Mutations in a minibinder for a cyanobacterial phycobilisome protein

The starting design is a helical minibinder of 71 residues that lies against the helices of its target, a phycobilisome protein from Cyanobacteriota.

Target sequence: MLSRARKLGIEAEGRYAAESELVFWEEYAASFALRREAYRHLRAAEKQIVEQTQAKLAALYPKFFQQGNQDLSTKWKTDTLRVLRHCATAVLTADSDRFRENFLVWFQTLMQAFAMQEQCNRTYELLQTEVKRLLPPAEATLVCEALELSRQILGETAQR

Starting design: MFEELFDQLDPEIVEELRRDNPEALIELFAVFAEFAEREGPEGLEKLLDLLQEEFGVSPEEVEELREAVES

Structure prediction before any mutation:
């Protein structure tokens, strides 16, 4: 069952649910072609976006990928590609609630366990810059909404 | 309306979603099923046939989609 459609039904209880459902479906249908192209272009450019972001992070923050004697650049690239693919999926499905609940909250606990919140803030901030440079503006807007959600969740400083 | 959405979903995207996030793929198909059902019971059955023909959706997945739309 779709998380957004299910939530609309719950939130619309005691209201004019039929009108809210019609607006949601009409908006999604009208935006689907744009969302599909944003998905396709993001997936086609994902390695370029990640590699250019990695290079900029290394230039701006020389020790960004160093933790003691370990080089974290390969793990960072793998993790960042994974998040970017979930962003692409969230754009296509228009389902940021599922993206948040089923992926970002889980990944947040990992980032908190490794104390990576500052790195996440810088990463998902610069990814948005790269996306705006490489994708058409309307597509970049959709992708950057998902990337900003990623930055907020993964970069959130834990209480304490 | 649902045919317009269905025609825009190409097989490469379906295969990428099936690999990367299969639960999200099922939810996407449920969206198309909701659109199809709004055109009447014949619309839903047509979509379910198309999903099986074009994307190899299993009979078990078809029943899952049918239940999601009807609940």
């Amino acid at each position: 069952m779709l998380s957004r459609a299910r939530k609309l039904g719950i939130e619309a209880e005691g209201r004019y649910a039929a009108e809210s459902e019609l607006v949601f479906w009409e908006e999604y249908a009208a935006s689907f072609a744009l969302r599909r192209e944003a998905y396709r272009h993001l997936r086609a450019a994902e390695k370029q976006i990640v590699e250019q972001t990695q290079a900029k992070l290394a230039a701006l923050y020389p020790k960004f990928f160093q933790q003691g004697n370990q080089d974290l650049s390969t793990k960072w690239k793998t993790d960042t590609l994974r998040v970017l693919r979930h962003c692409a999926t969230a754009v296509l499905t228009a389902d940021s609630d599922r993206f948040r609940e089923n992926f970002l909250v889980w990944f947040q606990t990992l980032m908190q366990a490794f104390a990576m919140q500052e790195q996440c803030n810088r990463t998902y901030e610069l990814l948005q810059t790269e996306v705006k440079r490489l994708l058409p503006p309307a597509e970049a807007t959709l992708v950057c909404e998902a990337l900003e959600l990623s930055r907020q969740i993964l970069g959130e400083t834990a209480q304490r | 309306m649902f045919e317009e959405l269905f025609d825009q979903l190409d097989p490469e995207i379906v295969e990428e979603l099936r690999r990367d996030n299969p639960e999200a793929l099922i939810e996407l198909f449920a969206v198309f099923a909701e659109f199809a059902e709004r055109e009447g019971p014949e619309g839903l059955e047509k979509l379910l046939d198309l999903l099986q023909e074009e994307f190899g959706v299993s009979p078990e997945e078809v029943e899952e989609l049918r239940e999601a739309v009807e609940s």

The binder's first helix rests L5 and Q8 on target F32. Its second sets I13 and L17 against target Y39 and T89, respectively, while E16 and D20 form salt bridges with target R43. Its third gathers V31, E34, F35 and R38 around target W25. All structures and outcomes here are computed predictions, untested by experiment. Each design mutates the working design, meaning the best binder so far, and only improvements are carried forward.

F35I versus the working design: predicted binding is about equivalent. Isoleucine keeps the third helix's contact with target W25 but gives up target A29, which binder M1 now touches. The aromatic ring appears dispensable.

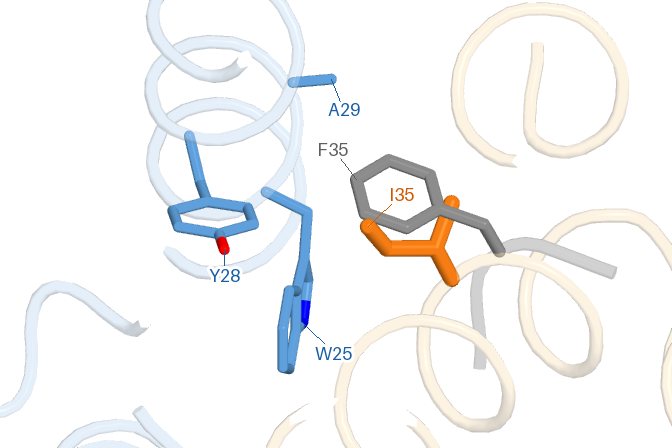
F35I beside target W25, Y28 and A29, with the old side chain gray, the new one orange and target residues blue. Each close-up shows one of several predicted models, with close polar atoms joined by dashes; a bond that most other predictions lack is treated as absent in the text.

L9P renders the modelled binder far less sticky toward the target. The leucine lies in the loop after the first helix, against target F32, and the mutant cannot be placed reliably. Proline may both remove that packing and distort the loop.

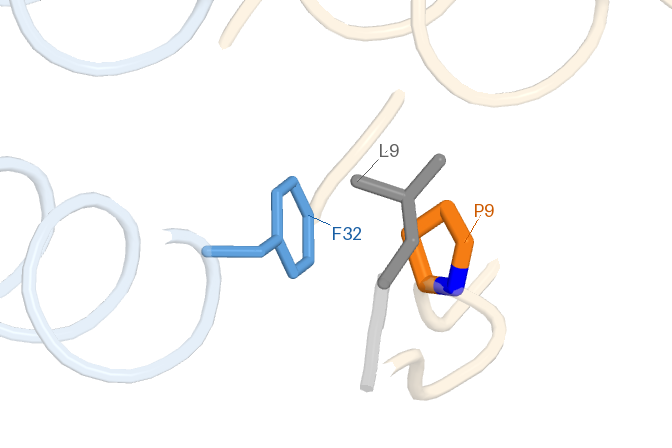
L9P overlaid on the earlier pose, near target F32.

If the binder carries L28E, it is predicted to bind much less strongly. This third-helix leucine only grazes target Y28, F32 and L92, yet glutamate leaves no dependable binding arrangement. Burying a charge among those hydrophobic residues is probably costly.

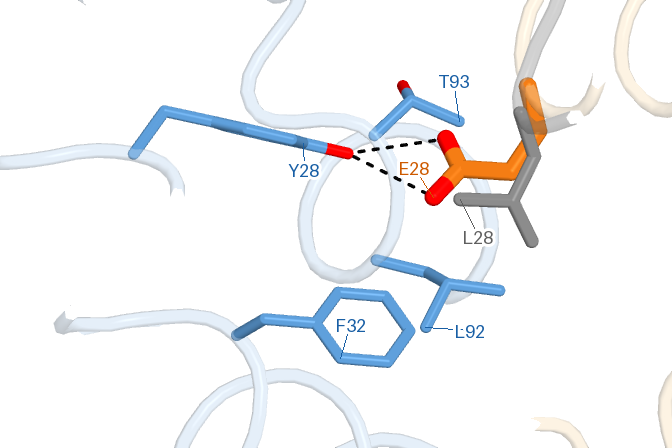
L28E among target Y28, F32, L92 and T93.

E23L, F35M and R38E versus the working design: predicted binding is weaker. Binder L23 has no lasting target contact, and M35 retains target W25 but not A29. Position 38 trades packing on target W25 for a negative charge near target E21, a plausible but unisolated cause.

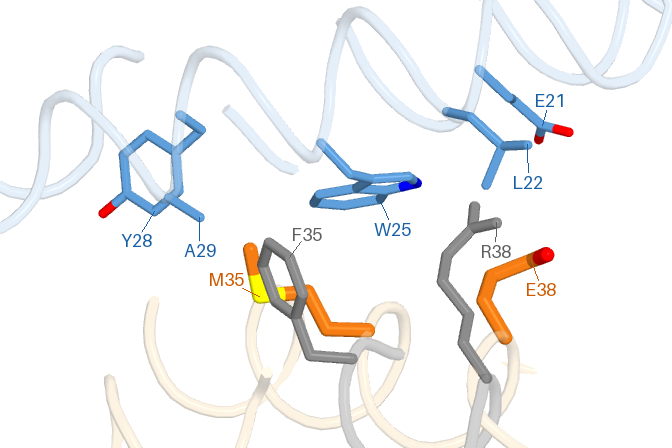
F35M and R38E near target E21, W25 and A29.

E23F makes the binder far less sticky in the prediction. The original glutamate, in the third helix, only brushes target R98, so its contacts do not explain why the mutant lacks a reliable pose.

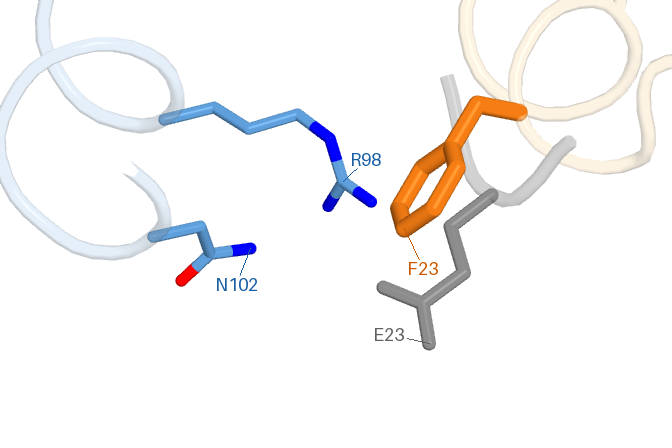
E23F overlaid on the earlier pose, near target R98 and N102.

With A24G, the binder is expected to bind much more strongly. This third-helix position remains in slight contact with target T89 and T93, but binder L17 gains target Y39, binder D20 bridges to target R85, and binder N21 meets target H86. Binder E27 also escapes the like charge of target D95. Removing a methyl group may let the helices settle closer. A24G joins the working design.

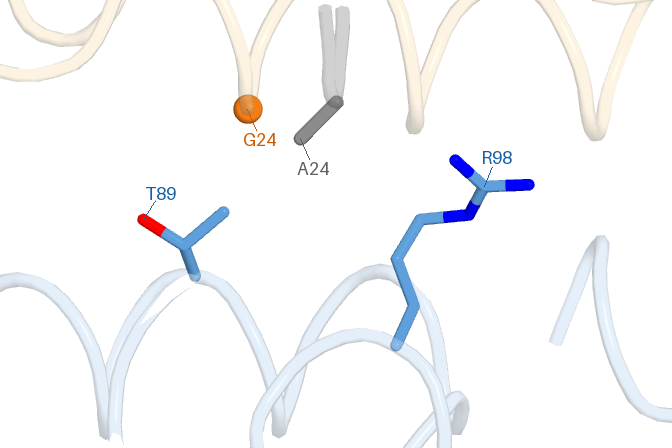
A24G beside target T89 and R98.

Q8F, E16W and S71D versus the working design: predicted binding is far weaker, with no trustworthy placement. The original residues hydrogen bond with target R36, Y39 and R6, respectively. Two new aromatic rings may crowd the interface, although no single mutation can be blamed.

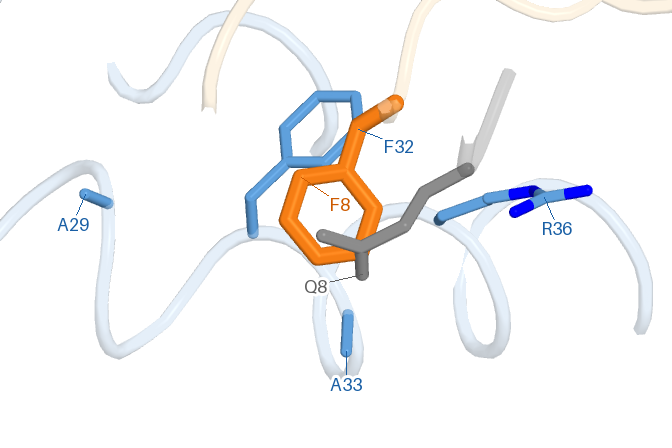
Q8F near target F32, A33 and R36.

V31I renders the modelled binder stickier. Valine touches target W25 and Y28, whereas isoleucine leaves W25 and reaches target M1, L2, Y28 and T93. The extra carbon seems to fill this mostly nonpolar site better, despite contacts lost at binder L28 and S71. V31I is kept.

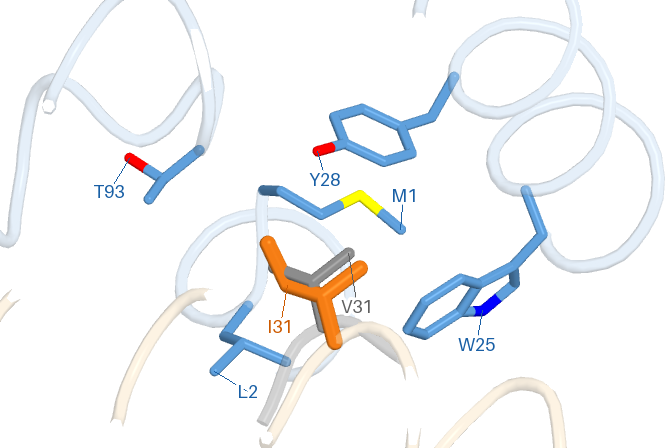
V31I among target M1, L2, W25, Y28 and T93.

If E34Q is introduced, the binder is predicted to bind about as strongly. Both side chains lie against target W25, suggesting that the charge matters little here.

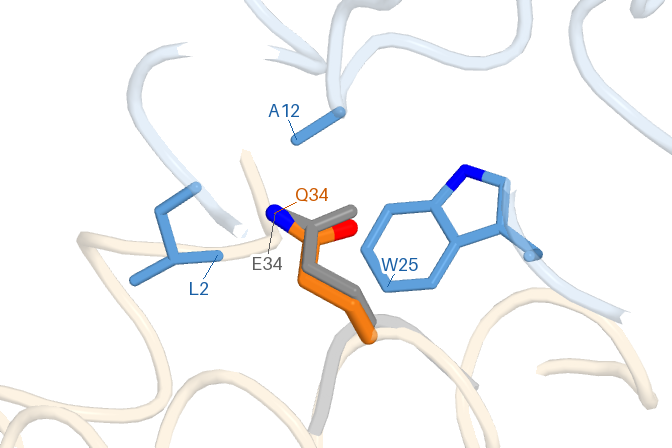
E34Q near target L2, A12 and W25.

L9N, E16Q and R19Y versus the working design: computed binding is far weaker, and the pose is uncertain. The mutations remove a like-charge pairing between binder R19 and target R43, but also the charge behind binder E16's salt bridge. Losing the loop leucine near target F32 may matter, as L9P suggests.

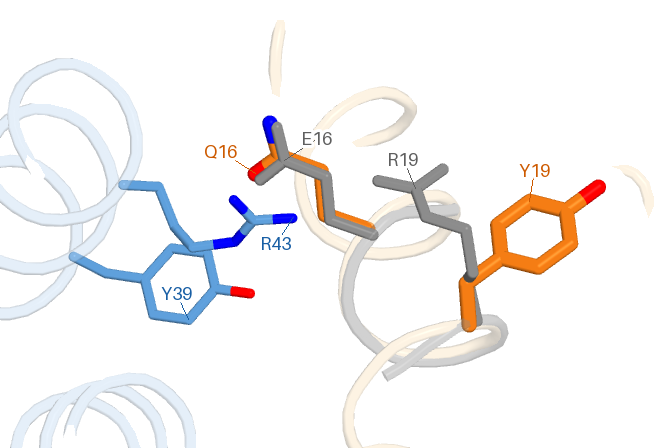
E16Q and R19Y beside target Y39 and R43.

Together, F6V, E27H and A68V make the binder stickier in the prediction. Histidine keeps the packing against target R98 and hydrogen bonds to it, replacing glutamate's bond to target N102. Binder V68, in the fifth helix, gains a backbone hydrogen bond with target R6, while position 6 has no persistent target contact before or after. The credit cannot be divided, and all three are carried forward.

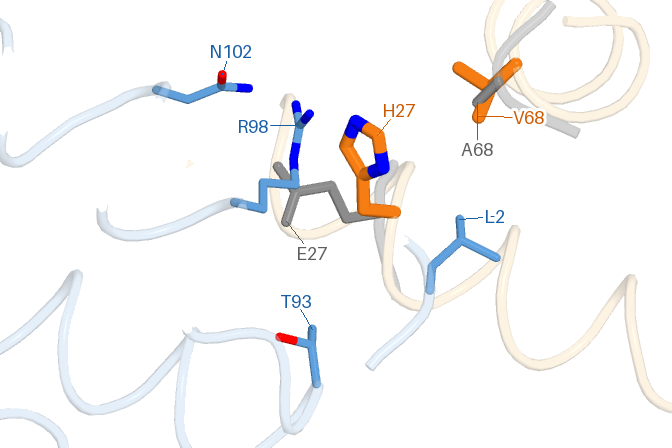
E27H and A68V with target L2, T93, R98 and N102.

With E16R, L17F and F35L, the binder is expected to bind much less strongly. No reliable complex emerges. Arginine would put a positive charge beside target R43, and phenylalanine may overfill the leucine's place between target Y39 and T89. The earlier tolerance of F35I makes F35L a less likely cause.

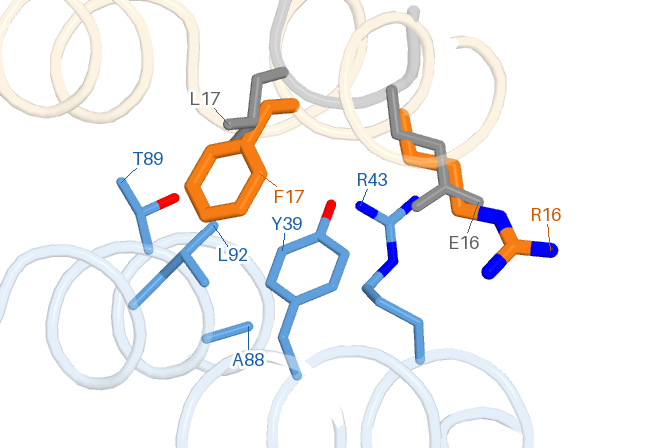
E16R and L17F overlaid on the earlier pose, near target Y39, R43 and T89.

E16P versus the working design: predicted binding is far weaker. The hydrogen bond to target Y39 and the salt bridge to target R43 disappear, and binder L17 also loses target Y39. Either the missing bonds or proline's disruption of the second helix could be responsible.

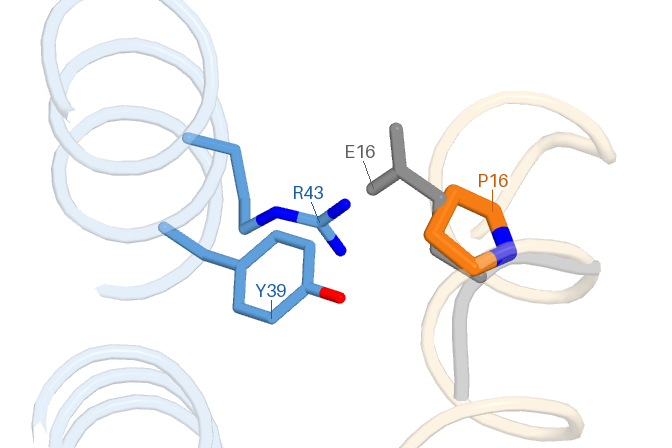
E16P beside target Y39 and R43.

E16I, I31N and E34V leave the modelled binder about as sticky as before. Binder I16 loses glutamate's polar bonds, while V34 still rests on target W25. Binder N31 hydrogen bonds to target Y28 and the backbone of target T93, which may compensate for reduced nonpolar packing.

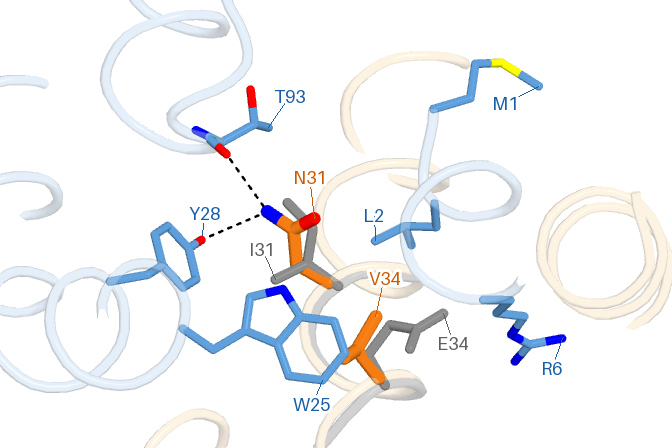
I31N and E34V near target W25, Y28 and T93.

If the binder carries E16A, it is predicted to bind about as strongly. Alanine scarcely reaches target Y39 and R43, while binder H27 gains contacts with target T93 and D95. Glutamate's bonds thus appear dispensable, which points to backbone disruption as the problem with proline.

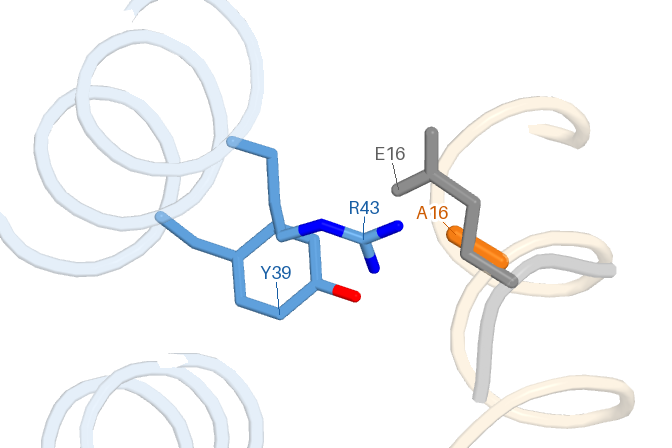
E16A beside target Y39 and R43.

E16L, D20M and R38K versus the working design: computed binding is far weaker, with no dependable pose. Position 16 tolerates alanine, and lysine preserves the positive charge facing target E21. Suspicion therefore falls on losing binder D20's salt bridges to target R43 and R85, though that mutation is not tested alone.

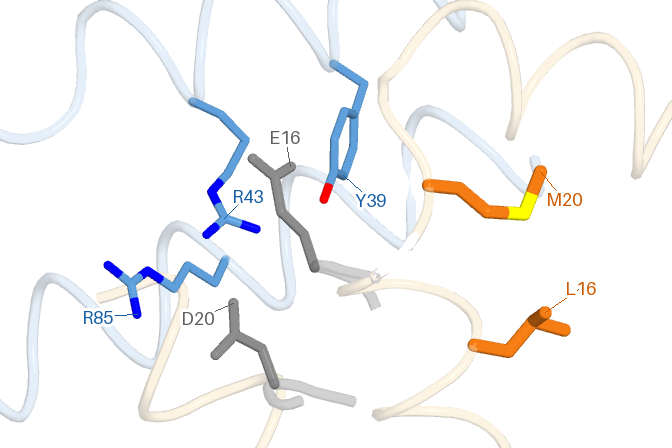
D20M and E16L overlaid on the earlier pose, near target Y39, R43 and R85.

L17S renders the binder far less sticky in the prediction, and its placement becomes uncertain. Leucine spans target Y39 and T89 from the second helix, and a small, polar serine probably cannot fill that space.

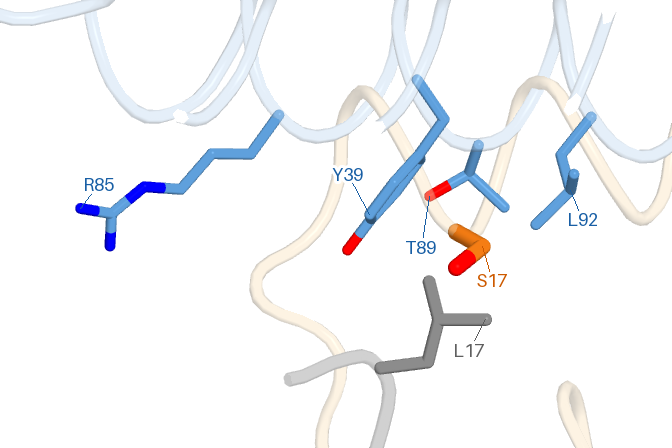
L17S overlaid on the earlier pose, near target Y39, T89 and L92.

With L5E, E23D and F32Y, the binder is expected to bind much less strongly, and no clear pose is found. Binder L5 and F32 both lean on target F32, so an added charge or hydroxyl may spoil this hydrophobic cluster. Shortening binder E23, near target R98 and N102, could also contribute.

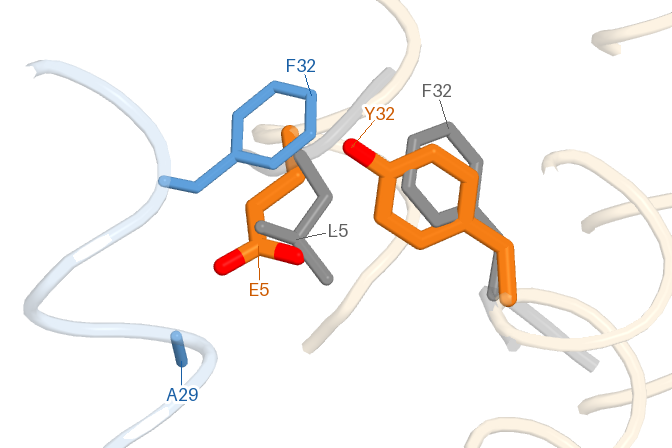
L5E and F32Y overlaid on the earlier pose, near target A29 and F32.

The best design overall carries F6V, A24G, E27H, V31I and A68V. It is predicted to bind far more strongly than the starting design, through a confidently modelled interface.

Final design: MFEELVDQLDPEIVEELRRDNPEGLIHLFAIFAEFAEREGPEGLEKLLDLLQEEFGVSPEEVEELREVVES

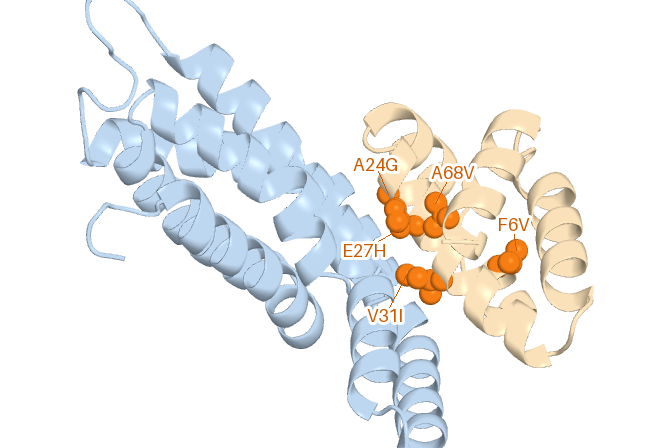
The final complex, with the target pale blue, the binder pale orange and the mutated side chains as orange spheres.

Against this target, the predictions favor hydrophobic packing bordered by complementary charges. Binder L17 suits target Y39 and T89, binder L28 suits target L92 and T93, and binder L5, L9 and F32 probably need to stay nonpolar around target F32. The clearest gains come from glycine at binder position 24 and isoleucine at 31, although asparagine at 31 is tolerated in combination. Evidence from combined mutations also supports binder D20 between target R43 and R85, binder R38 near target E21 and W25, and binder H27 against target R98.

There is more freedom at binder position 16, which accepts alanine, at 34, which accepts glutamine, and at 35, which accepts isoleucine. The predictions disfavor proline at binder positions 9 and 16, serine at 17, phenylalanine at 23 and a negative charge at 28.